# Changing a minibinder against an IS200/IS605 family transposase

The target, a bacterial IS200/IS605 family transposase: MGSTLSNLVFHVIFSTKNREPLINPKLCNALYGHIGGIIKSESAILLQIGGMPDHIHIVLKLKPVHSLSEIMKKLKGRSSKWVNEQAFLNERFSWQEGYGAFTVSESQIGAVVQYVKNQKSHHQNLSYKEEFTQFLKHHRVEFEERFLFT

The starting binder, 93 residues long: DFEDLLDRFMDFLQEYARKDGVEVAVLVDPDDRKLFLNLNREGSPDVVVRVVARRSNAEEAYERLESRFPDFFDTLSDEDYEQLADFFDRISQ

The two are predicted to dock like this:
């Protein structure tokens, strides 16, 4: 039987404001490293990070005392401030309001990590509807597609 | 503000998941006018709560959230309710 703490791993997703494709390859490498540093400074564990120019995915493991919302606030606030202090962009960087969050069971960690690792190949030909459906499939949430596409 | 309300809801869901052995899938995207919530028992596909808010059902989705989480909604101020109403109005547009 798994630990009583099986709800400590989260897969989170959020996009740039208005889905602007601001995260170019050079910013991507630096931003992912910076986010990893923030997660480590909060005593959480980064399992995987990935994404596209307009959004990121993070798989992280929390301690029982951690508040996901407090970590997300620090992560989004500090990373956007850091990006704006760098010279990667000619315009202001902002994250969207809100985010997605999915608990990850022990049995699903490997599959979710691989999904996040391969984000760029997954998204080359995907519509927004297809991406959200893949989210649900990777987290084993069964859902009638008719409710998502109206 | 709405981000603060979202933070409090996420804390509520995290505590709910920890205490009751519930897996959580939540997406709140004001820009794309979406809210999705799915709670199922740990290790089971059996759904405990599902709320999908989209343009055609925003009012029903709001009522379902309120009816399913009375303890959370009892904590809300008048300003919090205004923020929720604005969010669901945006979904319905």
């Amino acid at each position: 039987m798994g630990s009583t703490l099986s709800n400590l791993v989260f897969h989170v997703i959020f996009s740039t404001k208005n889905r602007e494709p601001l995260i170019n390859p050079k910013l991507c490498n630096a931003l992912y490293g910076h986010i990893g540093g923030i997660i480590k400074s909060e005593s959480a564990i980064l399992l995987q990070i990935g994404g596209m120019p307009d959004h990121i995915h993070i798989v992280l493991k929390l301690k029982p005392v951690h508040s996901l919302s407090e970590i997300m606030k620090k992560l989004k606030g500090r990373s956007s401030k850091w990006v704006n202090e760098q010279a990667f962009l000619n315009e202001r960087f902002s994250w969207q309001e809100g985010y997605g969050a999915f608990t990850v069971s022990e049995s699903q960690i490997g599959a979710v990590v691989q999904y996040v690792k391969n984000q760029k190949s997954h998204h080359q030909n995907l519509s927004y509807k297809e991406e959200f459906t893949q989210f649900l499939k990777h987290h084993r949430v069964e859902f009638e597609e008719r409710f998502l596409f109206t | 503000d709405f981000e603060d309300l979202l933070d409090r809801f996420m804390d509520f869901l995290q505590e709910y998941a920890r205490k009751d052995g519930v897996e959580v899938a939540v997406l709140v995207d004001p820009d794309d006018r979406k809210l999705f919530l799915n709670l199922n028992r740990e290790g089971s596909p059996d759904v405990v709560v599902r709320v999908v808010a989209r343009r055609s059902n925003a009012e029903e989705a709001y009522e379902r959230l309120e009816s399913r989480f009375p303890d959370f909604f009892d904590t809300l101020s008048d300003e919090d309710y205004e923020q929720l109403a604005d969010f669901f109005d945006r979904i319905s547009q």

The binder's first strand pairs with the target strand running from Tyr99 to Thr103. Its first helix lies against target residues His66 to Ser69, and its second strand faces target Phe132, Leu136 and Val141. Every structure and outcome here is a computed prediction, with no binding measurement behind it.

Each candidate carries changes to the best binder so far, the incumbent, and is compared with it.

## Glu23Leu + Arg50Tyr

Q: What happens when two charged strand residues become leucine and tyrosine?

A: The candidate ranks far lower, with no reliable placement on the target. In the incumbent, Glu23 only grazes target Thr103 and Ser105, while Arg50 hydrogen-bonds to the backbone of target Glu142. Tyrosine lacks arginine's charge and flexibility, but either change could be responsible.

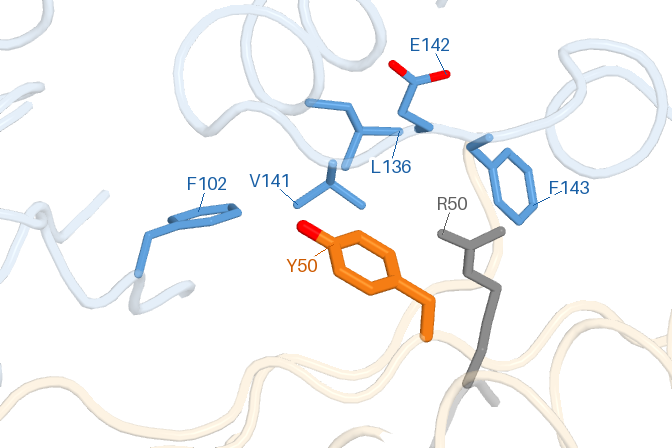
Arg50Tyr overlaid on the incumbent's pose near target Val141 and Glu142, with the old side chain gray, the new one orange and target residues blue. In every panel, a dashed line is a polar contact in that particular model; the text goes by what most predictions agree on, which may be fewer bonds.

## Glu3Arg + Val28His + Asp29Ser

Q: How does a charge reversal in the first helix fare alongside two changes in the pairing strand?

A: The predicted effect is strongly negative, and the binding mode becomes uncertain. Arg3 might have suited target Glu97, whose charge Glu3 shares. However, serine cannot keep Asp29's salt bridge to target Arg19, and histidine may disturb Val28's backbone pairing with target Tyr99.

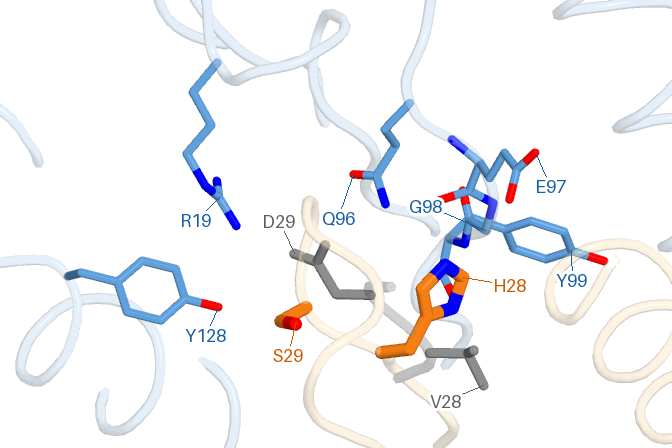
Val28His and Asp29Ser superimposed on the incumbent's pose, near target Arg19 and Tyr99.

## Met10Pro + Asp31Gln

Q: What follows from a proline in the first helix and a neutral residue at loop position 31?

A: Predicted affinity is much lower, and no convincing complex forms. Met10 rests against target Tyr99, and proline would probably shrink that contact and distort the helix. Glutamine also lacks the charge for Asp31's salt bridge to target Lys17.

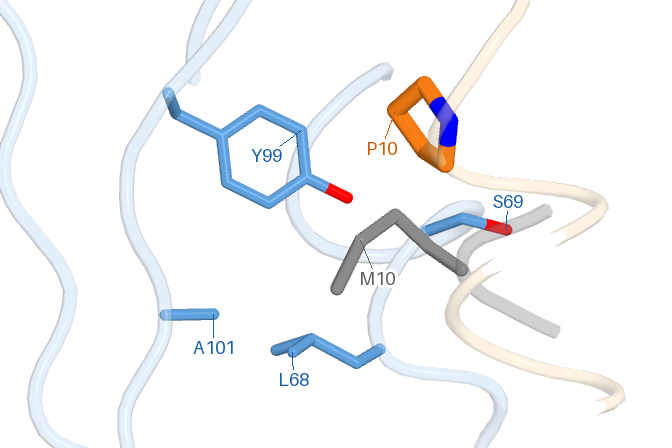
Met10Pro set onto the incumbent's pose, beside target Leu68 and Tyr99.

## Ala25Ser + Phe36Thr

Q: Suppose both of these strand positions take a hydroxyl side chain?

A: The pair is computed to be highly unfavorable, leaving no dependable pose. Ala25 touches target Phe102, and Phe36 covers target Phe132, Leu136 and Val141. Small polar groups are probably a poor match for this greasy surface.

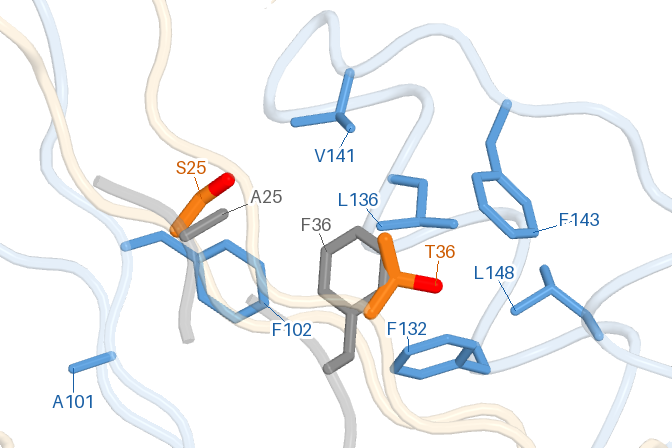
Ala25Ser and Phe36Thr overlaid on the incumbent's pose, near target Phe102, Phe132 and Leu136.

## Asp7Gln + Gln14Trp + Ala17Leu

Q: What if the first helix loses a charge and gains bulk?

A: This candidate ranks far lower and cannot be placed with confidence. In the incumbent, Asp7 forms a salt bridge with target Lys73, Gln14 hydrogen-bonds to the backbone of target His66 and Leu68, and Ala17's backbone bonds to target Asn7. Large hydrophobic groups may crowd this polar edge.

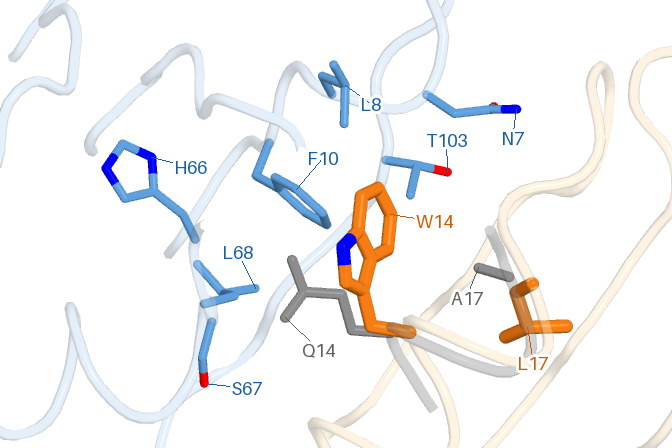
Gln14Trp and Ala17Leu with target Asn7, His66, Ser67 and Leu68.

## Leu6Arg + Glu23Tyr + Glu42Ile

Q: What comes of adding an arginine to the helix and replacing two glutamates?

A: The predicted effect is sharply negative, with the docking left unresolved. Leu6 only brushes target Gly98, and Glu23 is similarly peripheral. Isoleucine cannot make Glu42's hydrogen bond to target Ser6, but such modest contacts do not readily explain so large a drop.

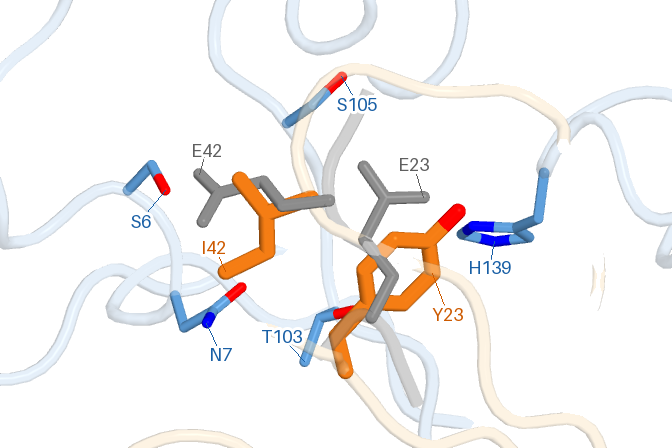
Glu23Tyr and Glu42Ile superimposed on the incumbent's pose, near target Ser6, Asn7, Thr103 and Ser105.

## Val24Ile + Asn40Arg

Q: How do longer side chains in the first and second strands fare?

A: The candidate ranks higher, and both changes enter the incumbent. Ile24 keeps valine's packing and backbone hydrogen bonds with target Thr103. Asn40 had no persistent partner, whereas Arg40 lies against target Arg140 and hydrogen-bonds to the backbone of target His139 and Arg140. Arginine's reach toward backbone carbonyls plausibly helps, though it is not tested alone. Meanwhile, binder Lys34 meets target Leu148, and Glu42 lets go of target Ser6.

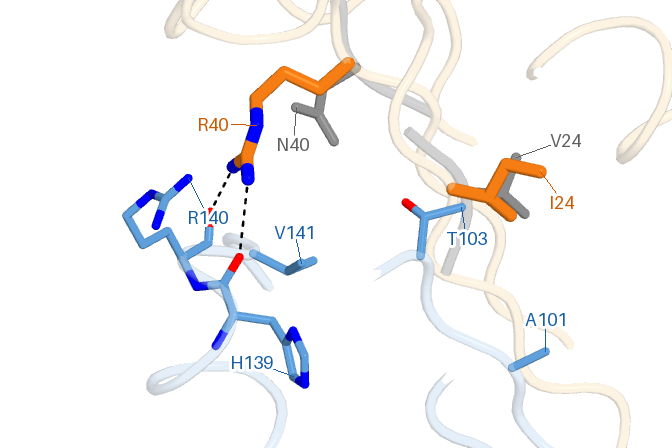
Val24Ile and Asn40Arg with target Thr103, His139 and Arg140.

## Lys19Glu + Leu27Ile + Arg54Leu

Q: What happens when two positive charges go and a leucine becomes its isomer?

A: Predicted affinity is about the same, so the incumbent stays. Position 19 has no lasting target contact either way. Ile27 keeps target Phe132 and trades target Gly100 for Phe102 and Phe147. Leu54 gives up a salt bridge to target Glu144, but escapes the like charge of target Arg146 and packs against it and Phe147. Gains and losses may cancel.

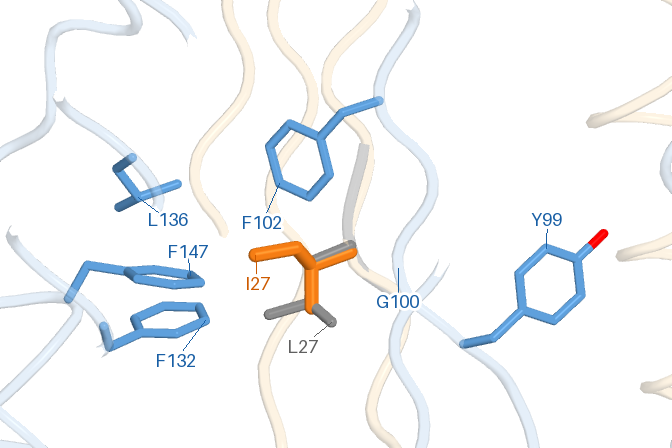
Leu27Ile among target Gly100, Phe102, Phe132 and Phe147.

## Met10Lys + Val22Ala + Arg41Asn

Q: What does a charge at position 10 do, together with two smaller strand residues?

A: The combination is computed to be very unfavorable, and no trustworthy pose emerges. Lysine brings a charge to where Met10 meets target Tyr99, a possible mismatch. Alanine could also loosen the strand where Val22's backbone bonds to target Asn7. Arg41 has no regular target partner to lose.

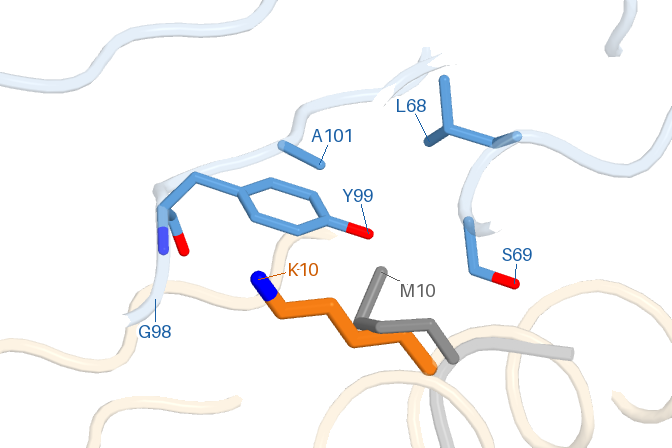
Met10Lys overlaid on the incumbent's pose, near target Leu68 and Tyr99.

## Glu3Phe + Arg54Lys

Q: How does an aromatic ring at the helix's start fare with a lysine in loop position 54?

A: The candidate ranks lower. Phe3 leans on target Glu97 but loses glutamate's salt bridge to target Lys76 and hydrogen bond to the Gly98 backbone. Lys54 keeps the bridge to target Glu144 and touches Phe147. Position 3 looks the likelier cause, although binder Asp29 also loses its bridge to target Arg19.

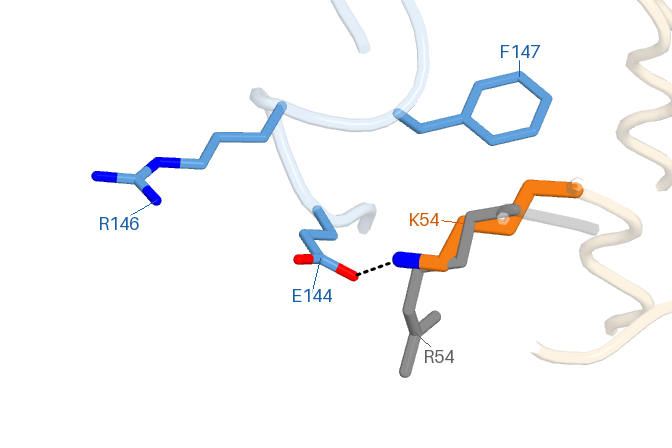
Arg54Lys with target Glu144, Arg146 and Phe147.

## Asn38Phe + Pro45Gly + Asp46Glu

Q: What follows from a phenylalanine in the second strand and two changes in the next loop?

A: The predicted effect is positive, and all three changes are carried forward. Asn38 touched target Val141, and Phe38 extends over Glu142 as well. Nearby, binder Phe36 gains target Phe102. A wider hydrophobic face is a reasonable explanation, but positions 45 and 46, with no sustained target contact before or after, could contribute through the loop's shape.

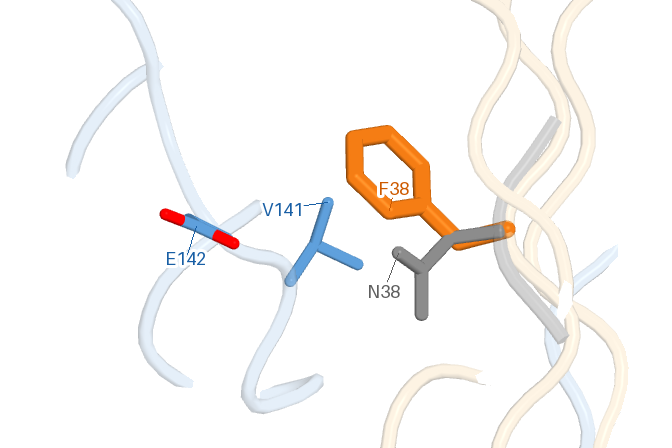
Asn38Phe beside target Val141 and Glu142.

## Leu27Trp + Phe36Thr

Q: What if the aromatic bulk moves from position 36 to position 27?

A: Predicted affinity is lower. Trp27 keeps leucine's contact with target Phe132 and adds target Ile13, Gly100 and Tyr128. Thr36 also keeps Phe132, but abandons target Phe102, Leu136 and Phe147. Both candidates carrying Thr36 fall, which suggests that this patch prefers a large ring there.

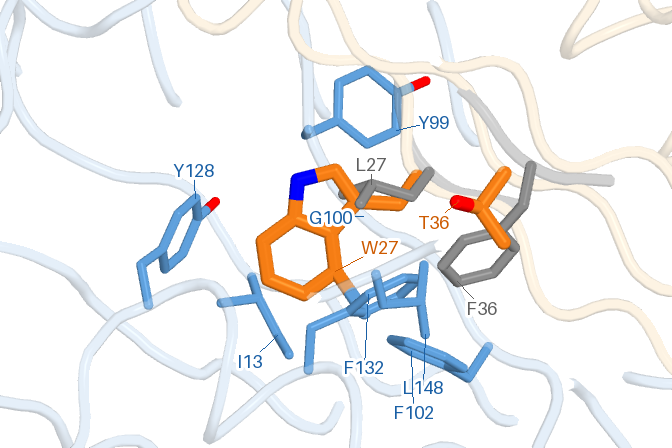
Leu27Trp and Phe36Thr with target Ile13, Phe102, Tyr128 and Phe132.

## Met10Phe + Glu23Leu + Asp31Glu

Q: How do two hydrophobic replacements fare with a longer acid at position 31?

A: The candidate ranks far lower, with no credible binding mode. In the incumbent, Met10 rests on target Tyr99, Glu23 on target Thr103, and Asp31 pairs with target Lys17. Glutamate preserves that last charge, so suspicion falls more on the rigid ring at 10 or the leucine at 23.

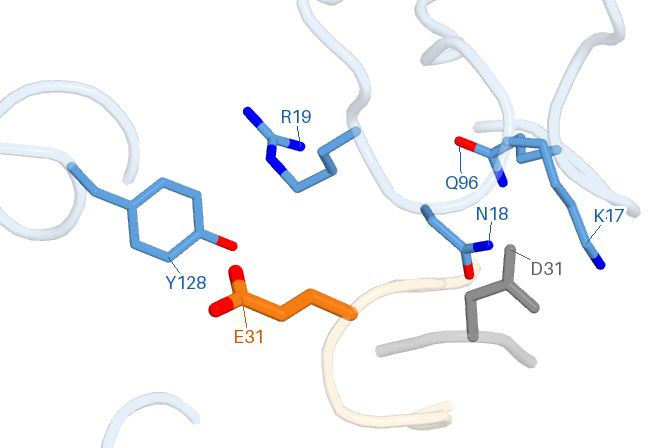
Asp31Glu superimposed on the incumbent's pose, near target Lys17 and Asn18.

## Leu6Phe + Asp31Glu

Q: And if Asp31Glu is paired with a ring at helix position 6?

A: The predicted effect is roughly neutral, and neither change is kept. Phe6 touches target Gly98 and Tyr99, as leucine does. Glu31 retains the salt bridge to target Lys17 and adds a hydrogen bond to the Asn18 backbone, while binder Arg90 loses its bridge to target Glu97. Glu31 thus seems an unlikely cause of the previous candidate's fall.

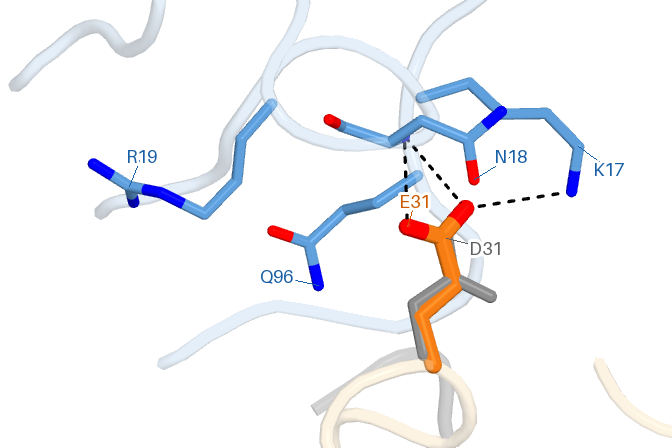
Asp31Glu with target Lys17, Asn18, Arg19 and Gln96.

## Glu23Leu + Arg68Gln

Q: What happens when Glu23Leu comes with a change in the second helix?

A: The pair is computed to be strongly unfavorable, and the pose is again uncertain. Arg68 has no stable target contact, which points toward position 23, where every candidate lacking glutamate drops steeply. Glu23's packing against target Thr103 hardly explains this, and an effect on the binder's own fold remains possible.

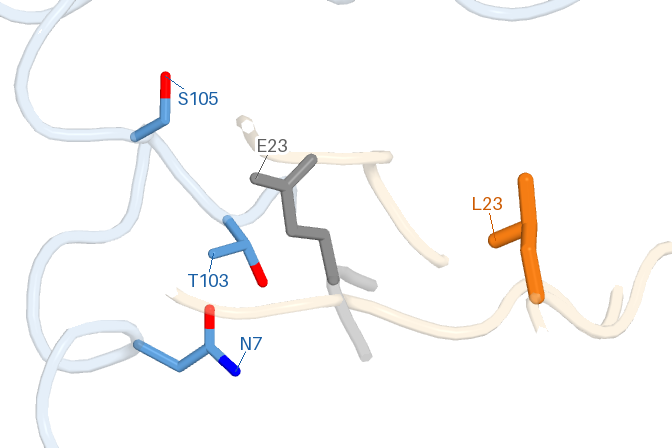
Glu23Leu overlaid on the incumbent's pose, near target Asn7, Thr103 and Ser105.

## Asp31Asn + Phe38Leu + Glu42Phe

Q: What results from neutralizing two loop acids and shrinking residue 38?

A: Predicted affinity is much lower. Asn31 loses the salt bridge to target Lys17 and only skims target Asn18 and Gln96. Leu38 keeps target Val141 but not Glu142, and Phe42 swaps hydrogen bonds to target Ser6 and Asn7 for packing against Asn7. Binder Phe36 also slips off target Phe102 and Leu136. These losses may add up.

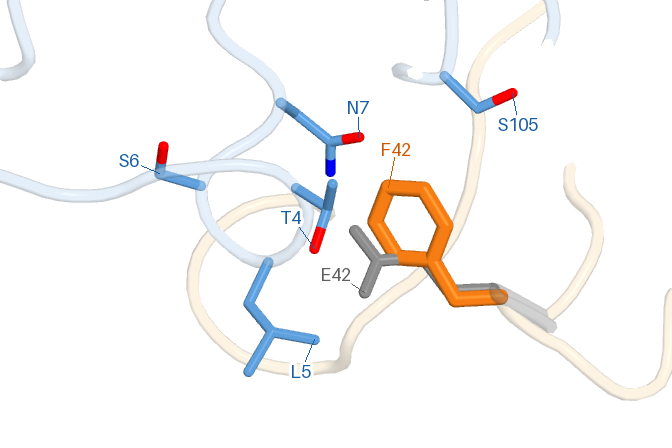
Glu42Phe beside target Ser6 and Asn7.

## What the target wants

The best design carries Val24Ile + Asn38Phe + Asn40Arg + Pro45Gly + Asp46Glu. It ranks far higher than the start, and its interface is predicted with confidence.

Its sequence: DFEDLLDRFMDFLQEYARKDGVEIAVLVDPDDRKLFLFLRREGSGEVVVRVVARRSNAEEAYERLESRFPDFFDTLSDEDYEQLADFFDRISQ

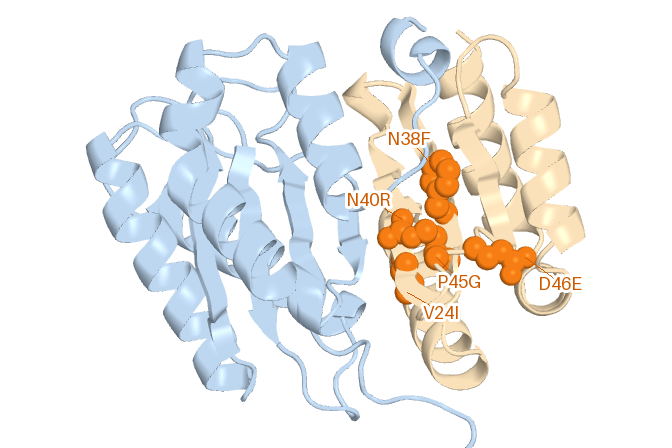
The final complex, with the target pale blue, the binder pale orange and side chains that differ from the start as orange spheres.

The predictions favor a binder strand whose residues 24, 26 and 28 pair through their backbones with target Thr103, Ala101 and Tyr99. Beside it, they favor nonpolar residues at 25 and 27 and phenylalanines at 36 and 38, covering the target surface around Phe102, Phe132, Leu136, Val141 and Phe147. In the helix, flexible, nonpolar Met10 meets target Tyr99.

Around this core, the favored partners are polar: Asp11 for target Ser67 and Ser69, Gln14 for the neighboring backbone, an acid at 31 for target Lys17, Arg40 for the backbone of target His139 and Arg140, and Glu42 for target Ser6 and Asn7.

Since changes always come in groups, the cautions are inferences. The predictions argue against replacing Met10 or Glu23, putting a small polar residue at 36, removing the charge at 31, or making position 42 hydrophobic.